# Reshaping a minibinder's interface with an archaeal DUF1805 protein

The starting design was a helical minibinder of 68 residues that rested its first and third helices against the target, an archaeal DUF1805 domain-containing protein. All structures and binding effects here were computed rather than measured, and may be mistaken.

Target sequence: MRKRKSRPKGEGRGEKGGSETVEPVEFDGKTYNGIRQQIGNLTLIVVRAKRGYIACSYVSKDTAEKVGDVAGFVSGVKNYSDFFNAKIKNTTTWADDMGIREGMSVRKALEIMDSEEEY

Starting binder: QPEIDWKEFNRVFHRLGERAVETGDPEGGVREMEEEVRRQGLEDYLEIVTERMRKYIAFLERRKARAQ

The two are predicted to dock like this:
Amino acid sequence: MRKRKSRPKGEGRGEKGGSETVEPVEFDGKTYNGIRQQIGNLTLIVVRAKRGYIACSYVSKDTAEKVGDVAGFVSGVKNYSDFFNAKIKNTTTWADDMGIREGMSVRKALEIMDSEEEY
Amino acid sequence: QPEIDWKEFNRVFHRLGERAVETGDPEGGVREMEEEVRRQGLEDYLEIVTERMRKYIAFLERRKARAQ
Repeated sequence: MRKRKSRPKGEGRGEKGGSETVEPVEFDGKTYNGIRQQIGNLTLIVVRAKRGYIACSYVSKDTAEKVGDVAGFVSGVKNYSDFFNAKIKNTTTWADDMGIREGMSVRKALEIMDSEEEY
Repeated sequence: QPEIDWKEFNRVFHRLGERAVETGDPEGGVREMEEEVRRQGLEDYLEIVTERMRKYIAFLERRKARAQ
């Protein structure tokens, strides 16, 4: 087992390690953790809130359901602007239990997933 | 194999966690969840789902302690 992380100090300043693909994304006065990476003909886009995430159609609903993720899904989004203007196309049952619904705006869904009042 | 009824699976998950706290048997709740995961054919995700159950039980225990 390595005693320290894989990123020694001073070595990785110029590297594009995994931290470059995870970024703060600000919307409506809130900050979320975003992943945006072109991996094929589409860009993989995922935005995480405190209690769940919303993802583009590259992310499998079947897998998310099996592992119990609170997840909503969008399609046809090429960037964060499209993403935050999109509507939820599908949900896991776990997200449905939290009140996330097909047709709901991504903005509203993220607010629900980031609420400290809901479990 | 029949499709999984995810609403029922979700309900079973929550009930097992609640019962584990009510009876003071968190390891029993995890064991019951493992059995349910295998029954549903989800063995590839066994570790992930049972860790979710451990986290859920811990959350319920913290909430119960605050209420007392």

On binder helix 1, Phe9, Asn10, Phe13 and His14 gathered around target Trp94, while Trp6 reached across to target Glu65, Lys66 and Thr93. Binder Leu42, Tyr45 and Ile48 covered the end of a target helix at Lys66 and Val67. Along binder helix 3, Arg52 met target Gly68 and Trp94, and Tyr56 and Phe59 lay against target Tyr119.

Each trial was built on and compared with the baseline, meaning the best design up to that point.

## Trial 1: W6H and R52Y

Binder Trp6 leaned on target Glu65, Lys66 and Thr93, while binder Arg52 hydrogen-bonded to the backbone of target Gly68 and touched Trp94. The variant with histidine and tyrosine in their places was predicted to be affinity-lowering. It had no reliable docking geometry, and I could not separate the smaller ring at 6 from the loss of arginine at 52.

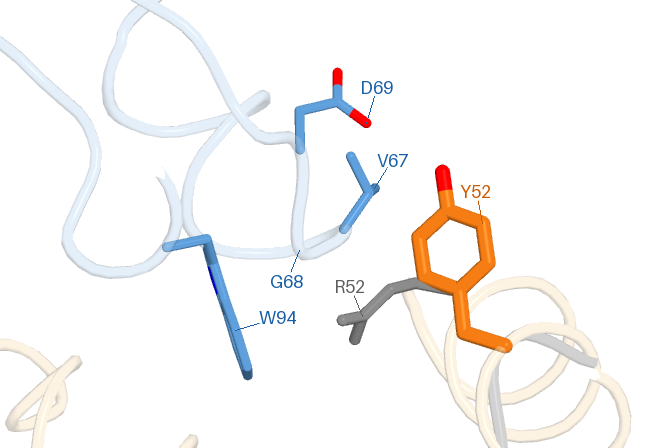
R52Y laid onto the earlier pose, with the old side chain gray, the new one orange, and target Val67, Gly68, Asp69 and Trp94 blue. Only one of the repeated predictions is pictured each time, with dashes for its possible hydrogen bonds; the description keeps to bonds found in a majority of the models.

## Trial 2: R52L

Leucine replaced Arg52, the helix 3 residue spanning target Gly68 and Trp94. Next to the baseline, R52L was predicted to bind worse, and its placement was uncertain. Leucine is hydrophobic like arginine's stem but has no side-chain donor, so the backbone hydrogen bond probably mattered.

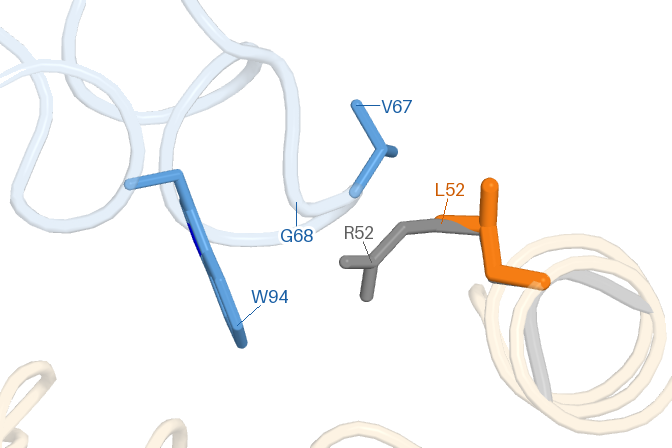
R52L superposed on the earlier pose, beside target Val67, Gly68 and Trp94.

## Trial 3: L42Y and R52L

Here R52L came with a tyrosine at Leu42, a binder loop residue resting on target Lys66. What the pair did, basically, was reduce predicted binding. No dependable pose emerged. R52L had already been unfavorable alone, so I could say only that the larger loop residue failed to rescue it.

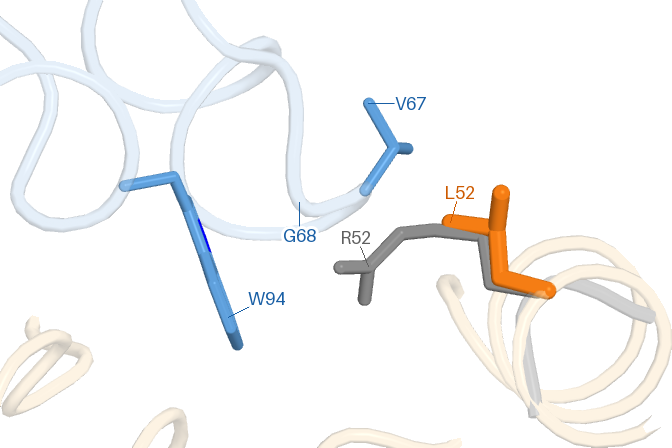
R52L from the double variant, laid onto the earlier pose near target Val67, Gly68 and Trp94.

## Trial 4: F9L and R52H

Binder Phe9 and Arg52 both touched target Trp94, from helices 1 and 3 respectively. With F9L and R52H, the modelled association seemed to deteriorate, leaving no contacts I could trust. Histidine can donate a hydrogen bond but may have lacked arginine's reach, and losing the ring at 9 could also have contributed.

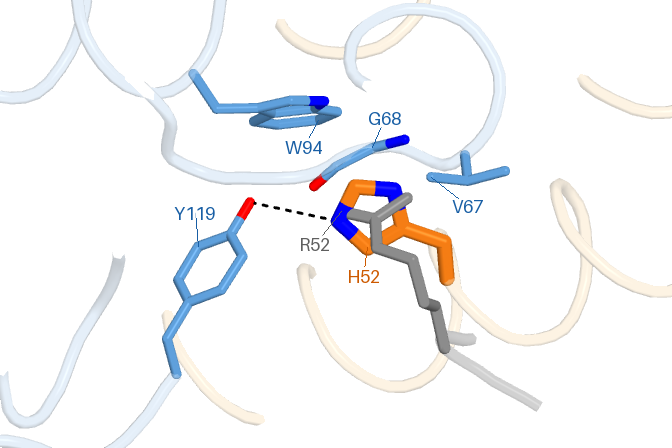
R52H with target Val67, Gly68, Trp94 and Tyr119.

## Trial 5: F9P and R52V

The same two neighbors of target Trp94 became proline and valine. The way I saw it, this was a predicted loss for binding. The binder could not be placed with confidence. Either substitution might have been responsible, since proline disrupts helical hydrogen bonding and valine is short and nonpolar.

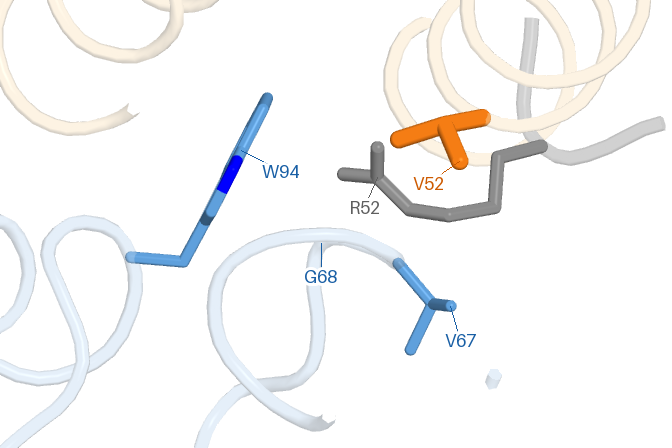
R52V with target Val67, Gly68 and Trp94.

## Trial 6: L42Q

Glutamine replaced binder Leu42, which had lain against target Lys66. The substitution weakened computed affinity and left the pose in doubt. A lysine offers several methylene groups to pack against, and leucine plausibly suited them better than a polar amide did.

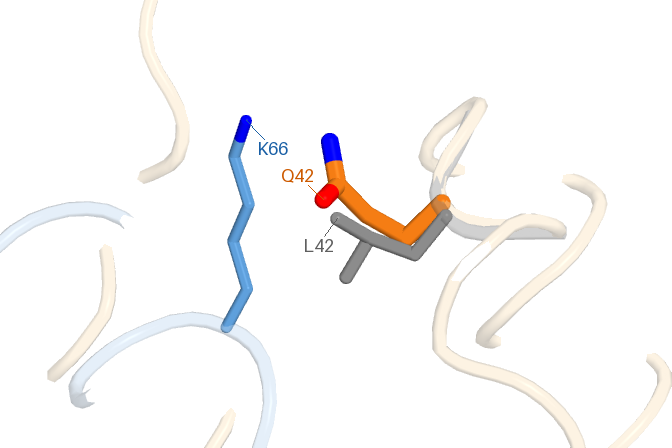
L42Q laid onto the earlier pose, next to target Lys66.

## Trial 7: N10Y

Asn10, on binder helix 1, touched target Trp94 and hydrogen-bonded to Asp97. N10Y came out of the prediction as roughly affinity-preserving and was not kept.

The tyrosine lay against target Thr93 and Trp94 and hydrogen-bonded to the backbones of Glu65 and Gly68, while binder Phe59 picked up target Glu118. In exchange, binder Trp6 left target Thr93, binder Phe9 left target Trp94, and binder Lys7 lost its salt bridge to target Asp96. The gains and losses apparently cancelled.

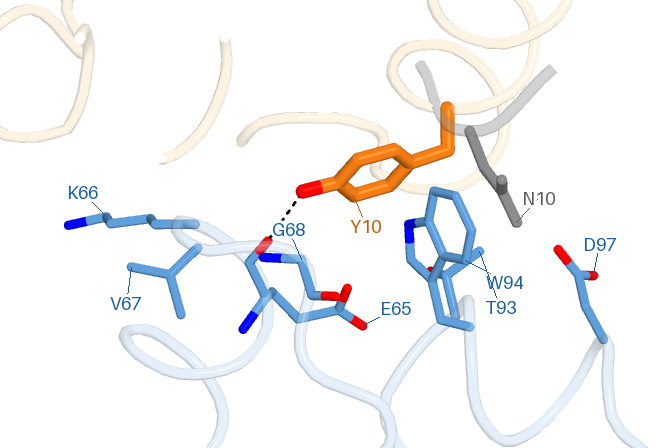
N10Y among target Glu65, Gly68, Thr93, Trp94 and Asp97.

## Trial 8: R52E

This substitution reversed the charge of binder Arg52, beside target Gly68 and Trp94. Compared with the baseline, the variant was expected to bind worse, and it had no convincing pose. Glutamate cannot donate a hydrogen bond to a backbone carbonyl. Together with the earlier replacements, this suggested a need for a long side chain ending in donors.

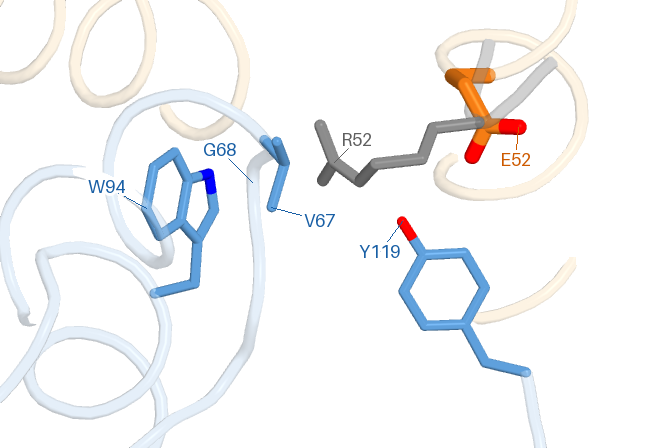
R52E with target Val67, Gly68, Trp94 and Tyr119.

## Trial 9: N10L

Leucine replaced binder Asn10, removing the amide that bonded to target Asp97 next to Trp94. What N10L did was boost predicted binding by a wide margin, and it became the baseline.

Leu10 nestled against target Thr93, Trp94 and Asp97, and the binder shifted. Its Trp6 gave up target Lys66 but gained Gly68, Trp94 and a hydrogen bond to the Glu65 backbone. Binder Lys7 lost its salt bridge, and binder His14 left target Trp94. My reading was that a compact hydrophobic residue fitted beside the indole better than polar asparagine or bulky tyrosine. Leucine's preference for helices may also have helped.

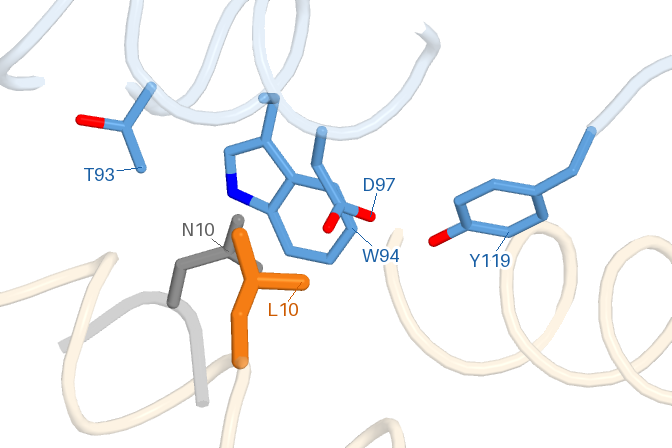
N10L with target Thr93, Trp94, Asp97 and Tyr119.

## Trial 10: F59L

In the new baseline, Phe59 on binder helix 3 lay against Glu118 and Tyr119 at the target's C terminus. With leucine there, the predicted association deteriorated sharply, and no clear pose remained. Hydrophobicity alone seemed insufficient, perhaps because a broad, flat ring gave the terminal tyrosine more to rest on.

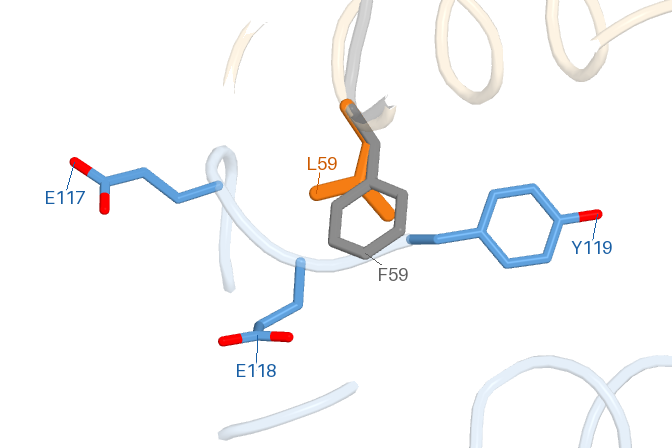
F59L superposed on the earlier pose, by target Glu117, Glu118 and Tyr119.

## Trial 11: Y45V and E47N

Binder loop residue Tyr45 touched target Val67, whereas Glu47 on binder helix 3 had no consistent partner. I read the prediction for this pair as a loss for binding.

Val45 still reached target Val67, and Asn47 remained unengaged. Farther away, binder Trp6 lost its hydrogen bond to target Glu65 and its contacts with Gly68 and Trp94. The local contacts did not explain the result, and neither substitution was tested alone.

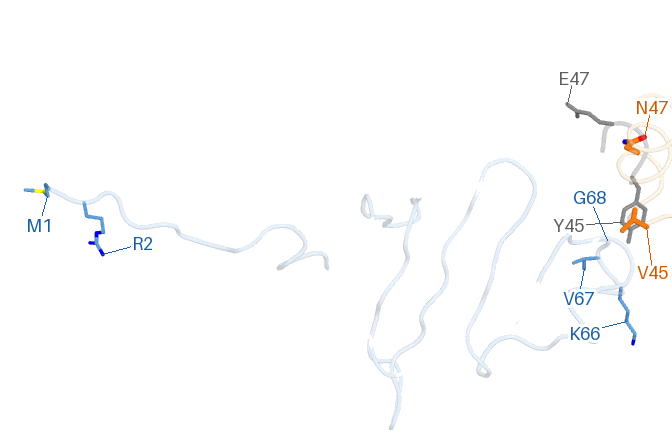
Y45V and E47N with target Met1, Arg2, Lys66, Val67 and Gly68.

## Trial 12: W6Y and R62Y

Binder Trp6 bonded to the backbone of target Glu65 and touched Gly68, Thr93 and Trp94. Arg62, on binder helix 3, lay along target Glu117 and bonded to its backbone. Turning both into tyrosine greatly weakened computed affinity. The pose was unresolved, and with hydrogen bond donors altered at both ends of the interface, either change could have been the cause.

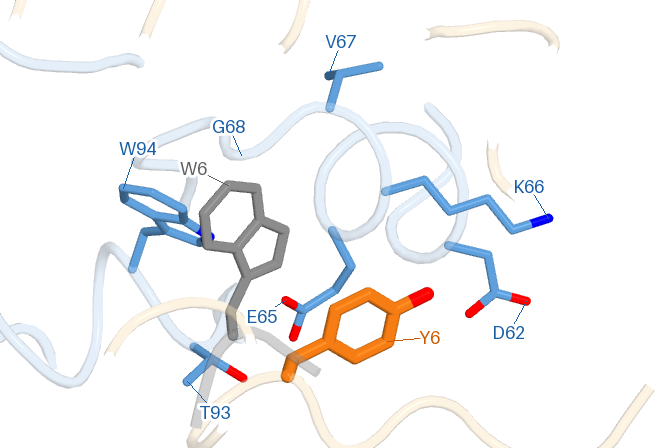
W6Y among target Glu65, Lys66, Gly68, Thr93 and Trp94.

## Trial 13: W6M

This time binder Trp6, lodged between target Glu65 and Trp94, was changed alone. W6M was predicted to be strongly affinity-lowering.

Methionine kept target Thr93 and Trp94 but lost Glu65 and Gly68. The binder shifted, its Phe9 leaving target Trp94 and its Phe59 leaving target Glu118. A new hydrogen bond from binder Tyr45 to the target Lys66 backbone and a salt bridge from binder Arg66 to target Glu117 did not compensate. The large, rigid indole probably bridged the two helical patches in a way a thin, flexible chain could not.

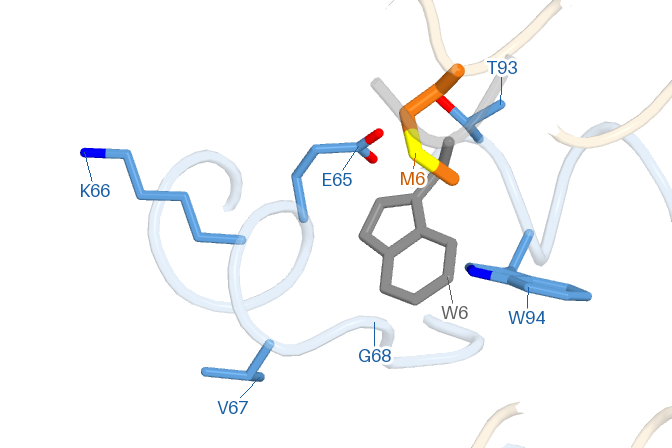
W6M among target Glu65, Lys66, Gly68, Thr93 and Trp94.

## Trial 14: R52L

R52L recurred, now alongside Leu10, where binder Arg52 still bonded to the target Gly68 backbone and touched Trp94. Against this baseline, the variant was predicted to bind far worse, with no trustworthy placement. The new packing on helix 1 had apparently not made the arginine dispensable.

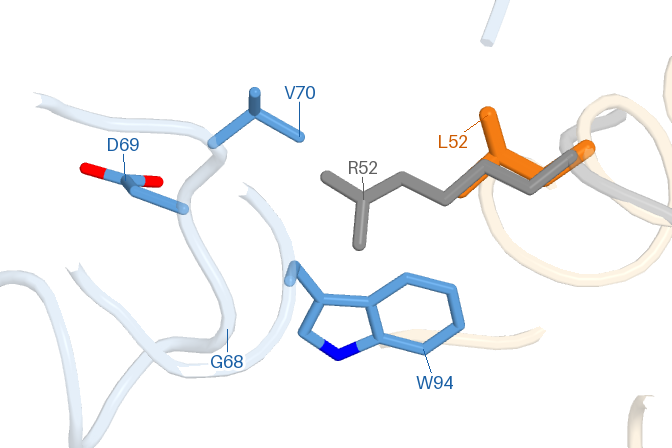
R52L laid onto the earlier pose, near target Gly68, Asp69, Val70 and Trp94.

## Trial 15: V49H

Val49, on binder helix 3, made no lasting contact with the target. What histidine did there was boost predicted binding, and V49H joined N10L in the baseline.

His49 hydrogen-bonded to the backbone of target Lys66 and touched Val67. As the pose shifted, binder Trp6, Leu42 and Tyr45 all regained target Lys66, although Trp6 surrendered its bond to target Glu65 and its contacts with Gly68 and Trp94. Carbonyls at the end of a helix often lack partners, and histidine likely supplied a donor where valine had none.

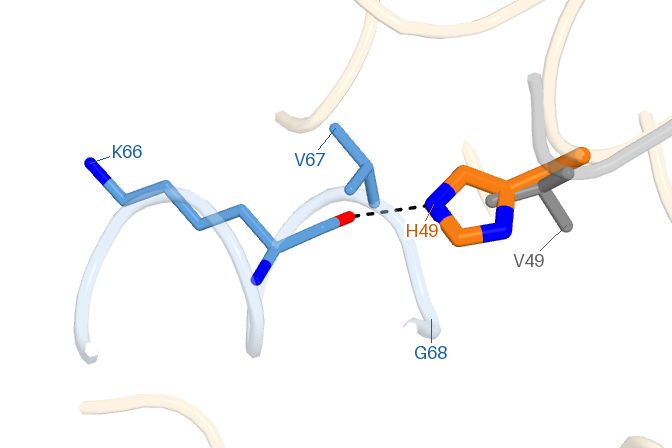
V49H with target Lys66, Val67 and Gly68, the old binder laid onto the new pose.

## Trial 16: H49N and F59Y

Binder His49 engaged target Lys66 and Val67, and binder Phe59 now rested on target Glu117 and Tyr119. As I saw it, changing them to asparagine and tyrosine was a predicted gain for binding, and both were carried forward.

Asn49 kept the backbone hydrogen bond but released target Val67, which binder Arg52 now touched and bonded to through the target backbone. Tyr59 kept the phenylalanine's partners. The smaller residue at 49 may have made room for the arginine, but neither substitution could be credited separately.

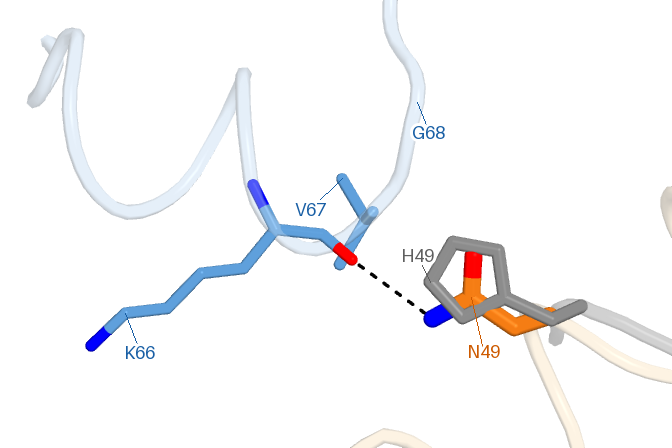
H49N with target Lys66, Val67 and Gly68.

## Trial 17: K7R

Lys7, on binder helix 1, only grazed target Thr93. Arginine left computed affinity about as it was, so the baseline stood. Arg7 did form a salt bridge with target Asp96, but an ion pair at the rim competes with water and probably added little.

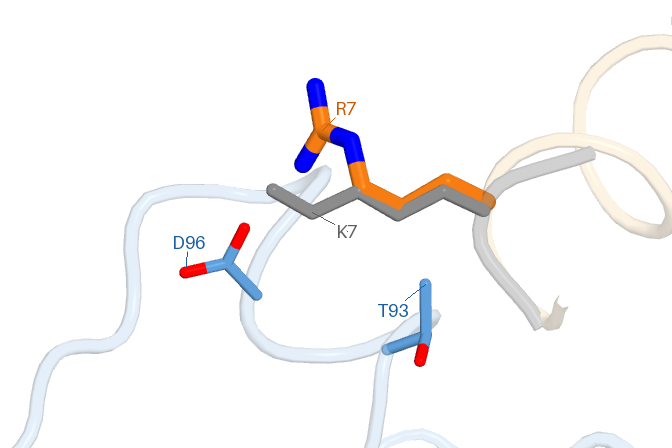
K7R with target Thr93 and Asp96.

## Trial 18: N49E

Glutamate replaced binder Asn49, which had hydrogen-bonded to the backbone of target Lys66. The prediction marked N49E as severely affinity-lowering, and no credible pose was found. Unlike histidine and asparagine, a carboxylate has no hydrogen to donate, and its charge would likely have been unwelcome among the carbonyls at the helix end.

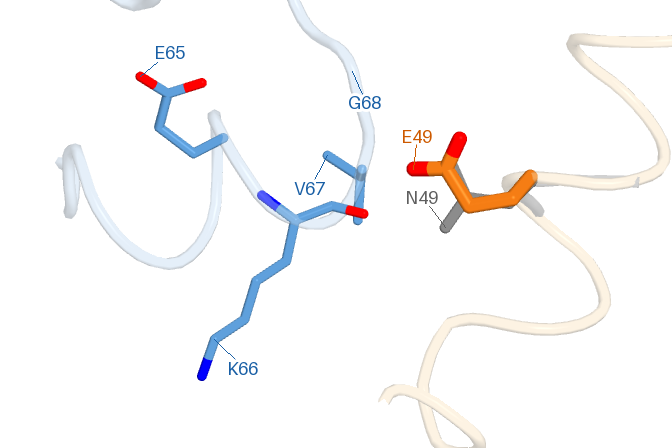
N49E superposed on the earlier pose, beside target Glu65, Lys66, Val67 and Gly68.

## Trial 19: H14K

His14, on binder helix 1, made only glancing contact with target Asp97. Next to the baseline, H14K was predicted to bind about equally well, and it was not retained. Lys14 formed a salt bridge with that aspartate, perhaps gaining no more than it cost to desolvate and order a flexible side chain.

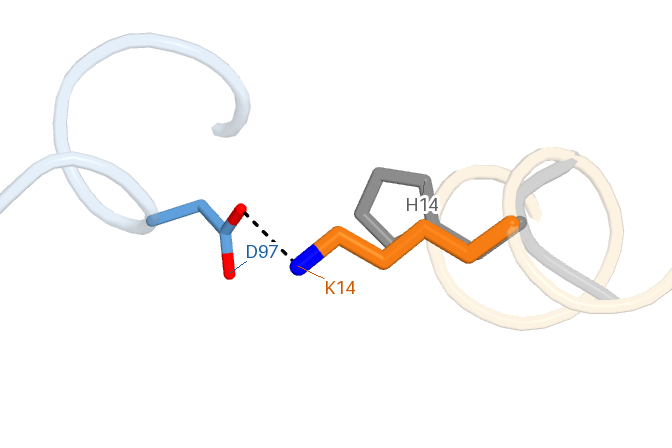
H14K with target Asp97.

## The resulting design: N10L, V49N and F59Y

The best design overall was the one from trial 16: QPEIDWKEFLRVFHRLGERAVETGDPEGGVREMEEEVRRQGLEDYLEINTERMRKYIAYLERRKARAQ

It was predicted to bind far better than the start, with a confidently modelled interface. Helix 1 gathered around target Trp94, while helix 3 ran from target Lys66 and Val67 to the target's C terminus, where binder Arg66 formed a salt bridge with target Glu117.

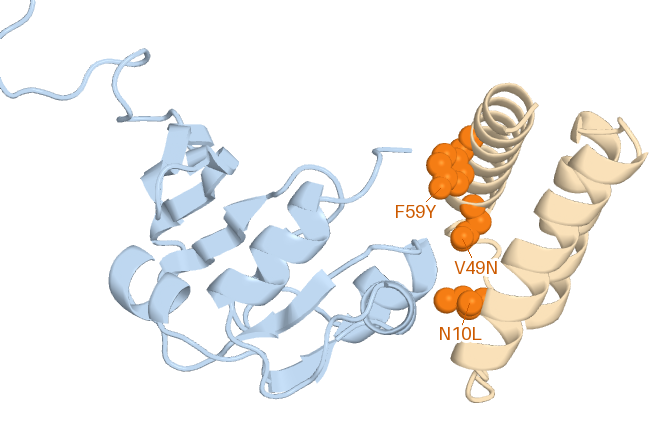
The final complex, with the target pale blue, the binder pale orange, and the side chains from N10L, V49N and F59Y as orange spheres.

## What this target wants from a binder

Around target Thr93 and Trp94, the predictions favored a hydrophobic cluster: a compact leucine at binder position 10, flanked by Phe9 and Phe13, with tryptophan at 6 reaching across to target Glu65. Along the target backbone from Lys66 to Gly68, they favored hydrogen bond donors, namely asparagine or histidine at binder position 49 and arginine at 52, with Leu42, Tyr45 and Ile48 packing nearby. Against target Tyr119, they favored an aromatic ring at binder position 59.

The predictions argued against acidic residues at binder positions 49 and 52, against trading the rings at 6 and 59 for nonaromatic chains, and against glutamine at 42. Every variant lacking Arg52 fared worse. Extra salt bridges to target Asp96 or Asp97 made little difference, so expected affinity seemed to rest mainly on well-fitted packing and on donors that reached the target's backbone.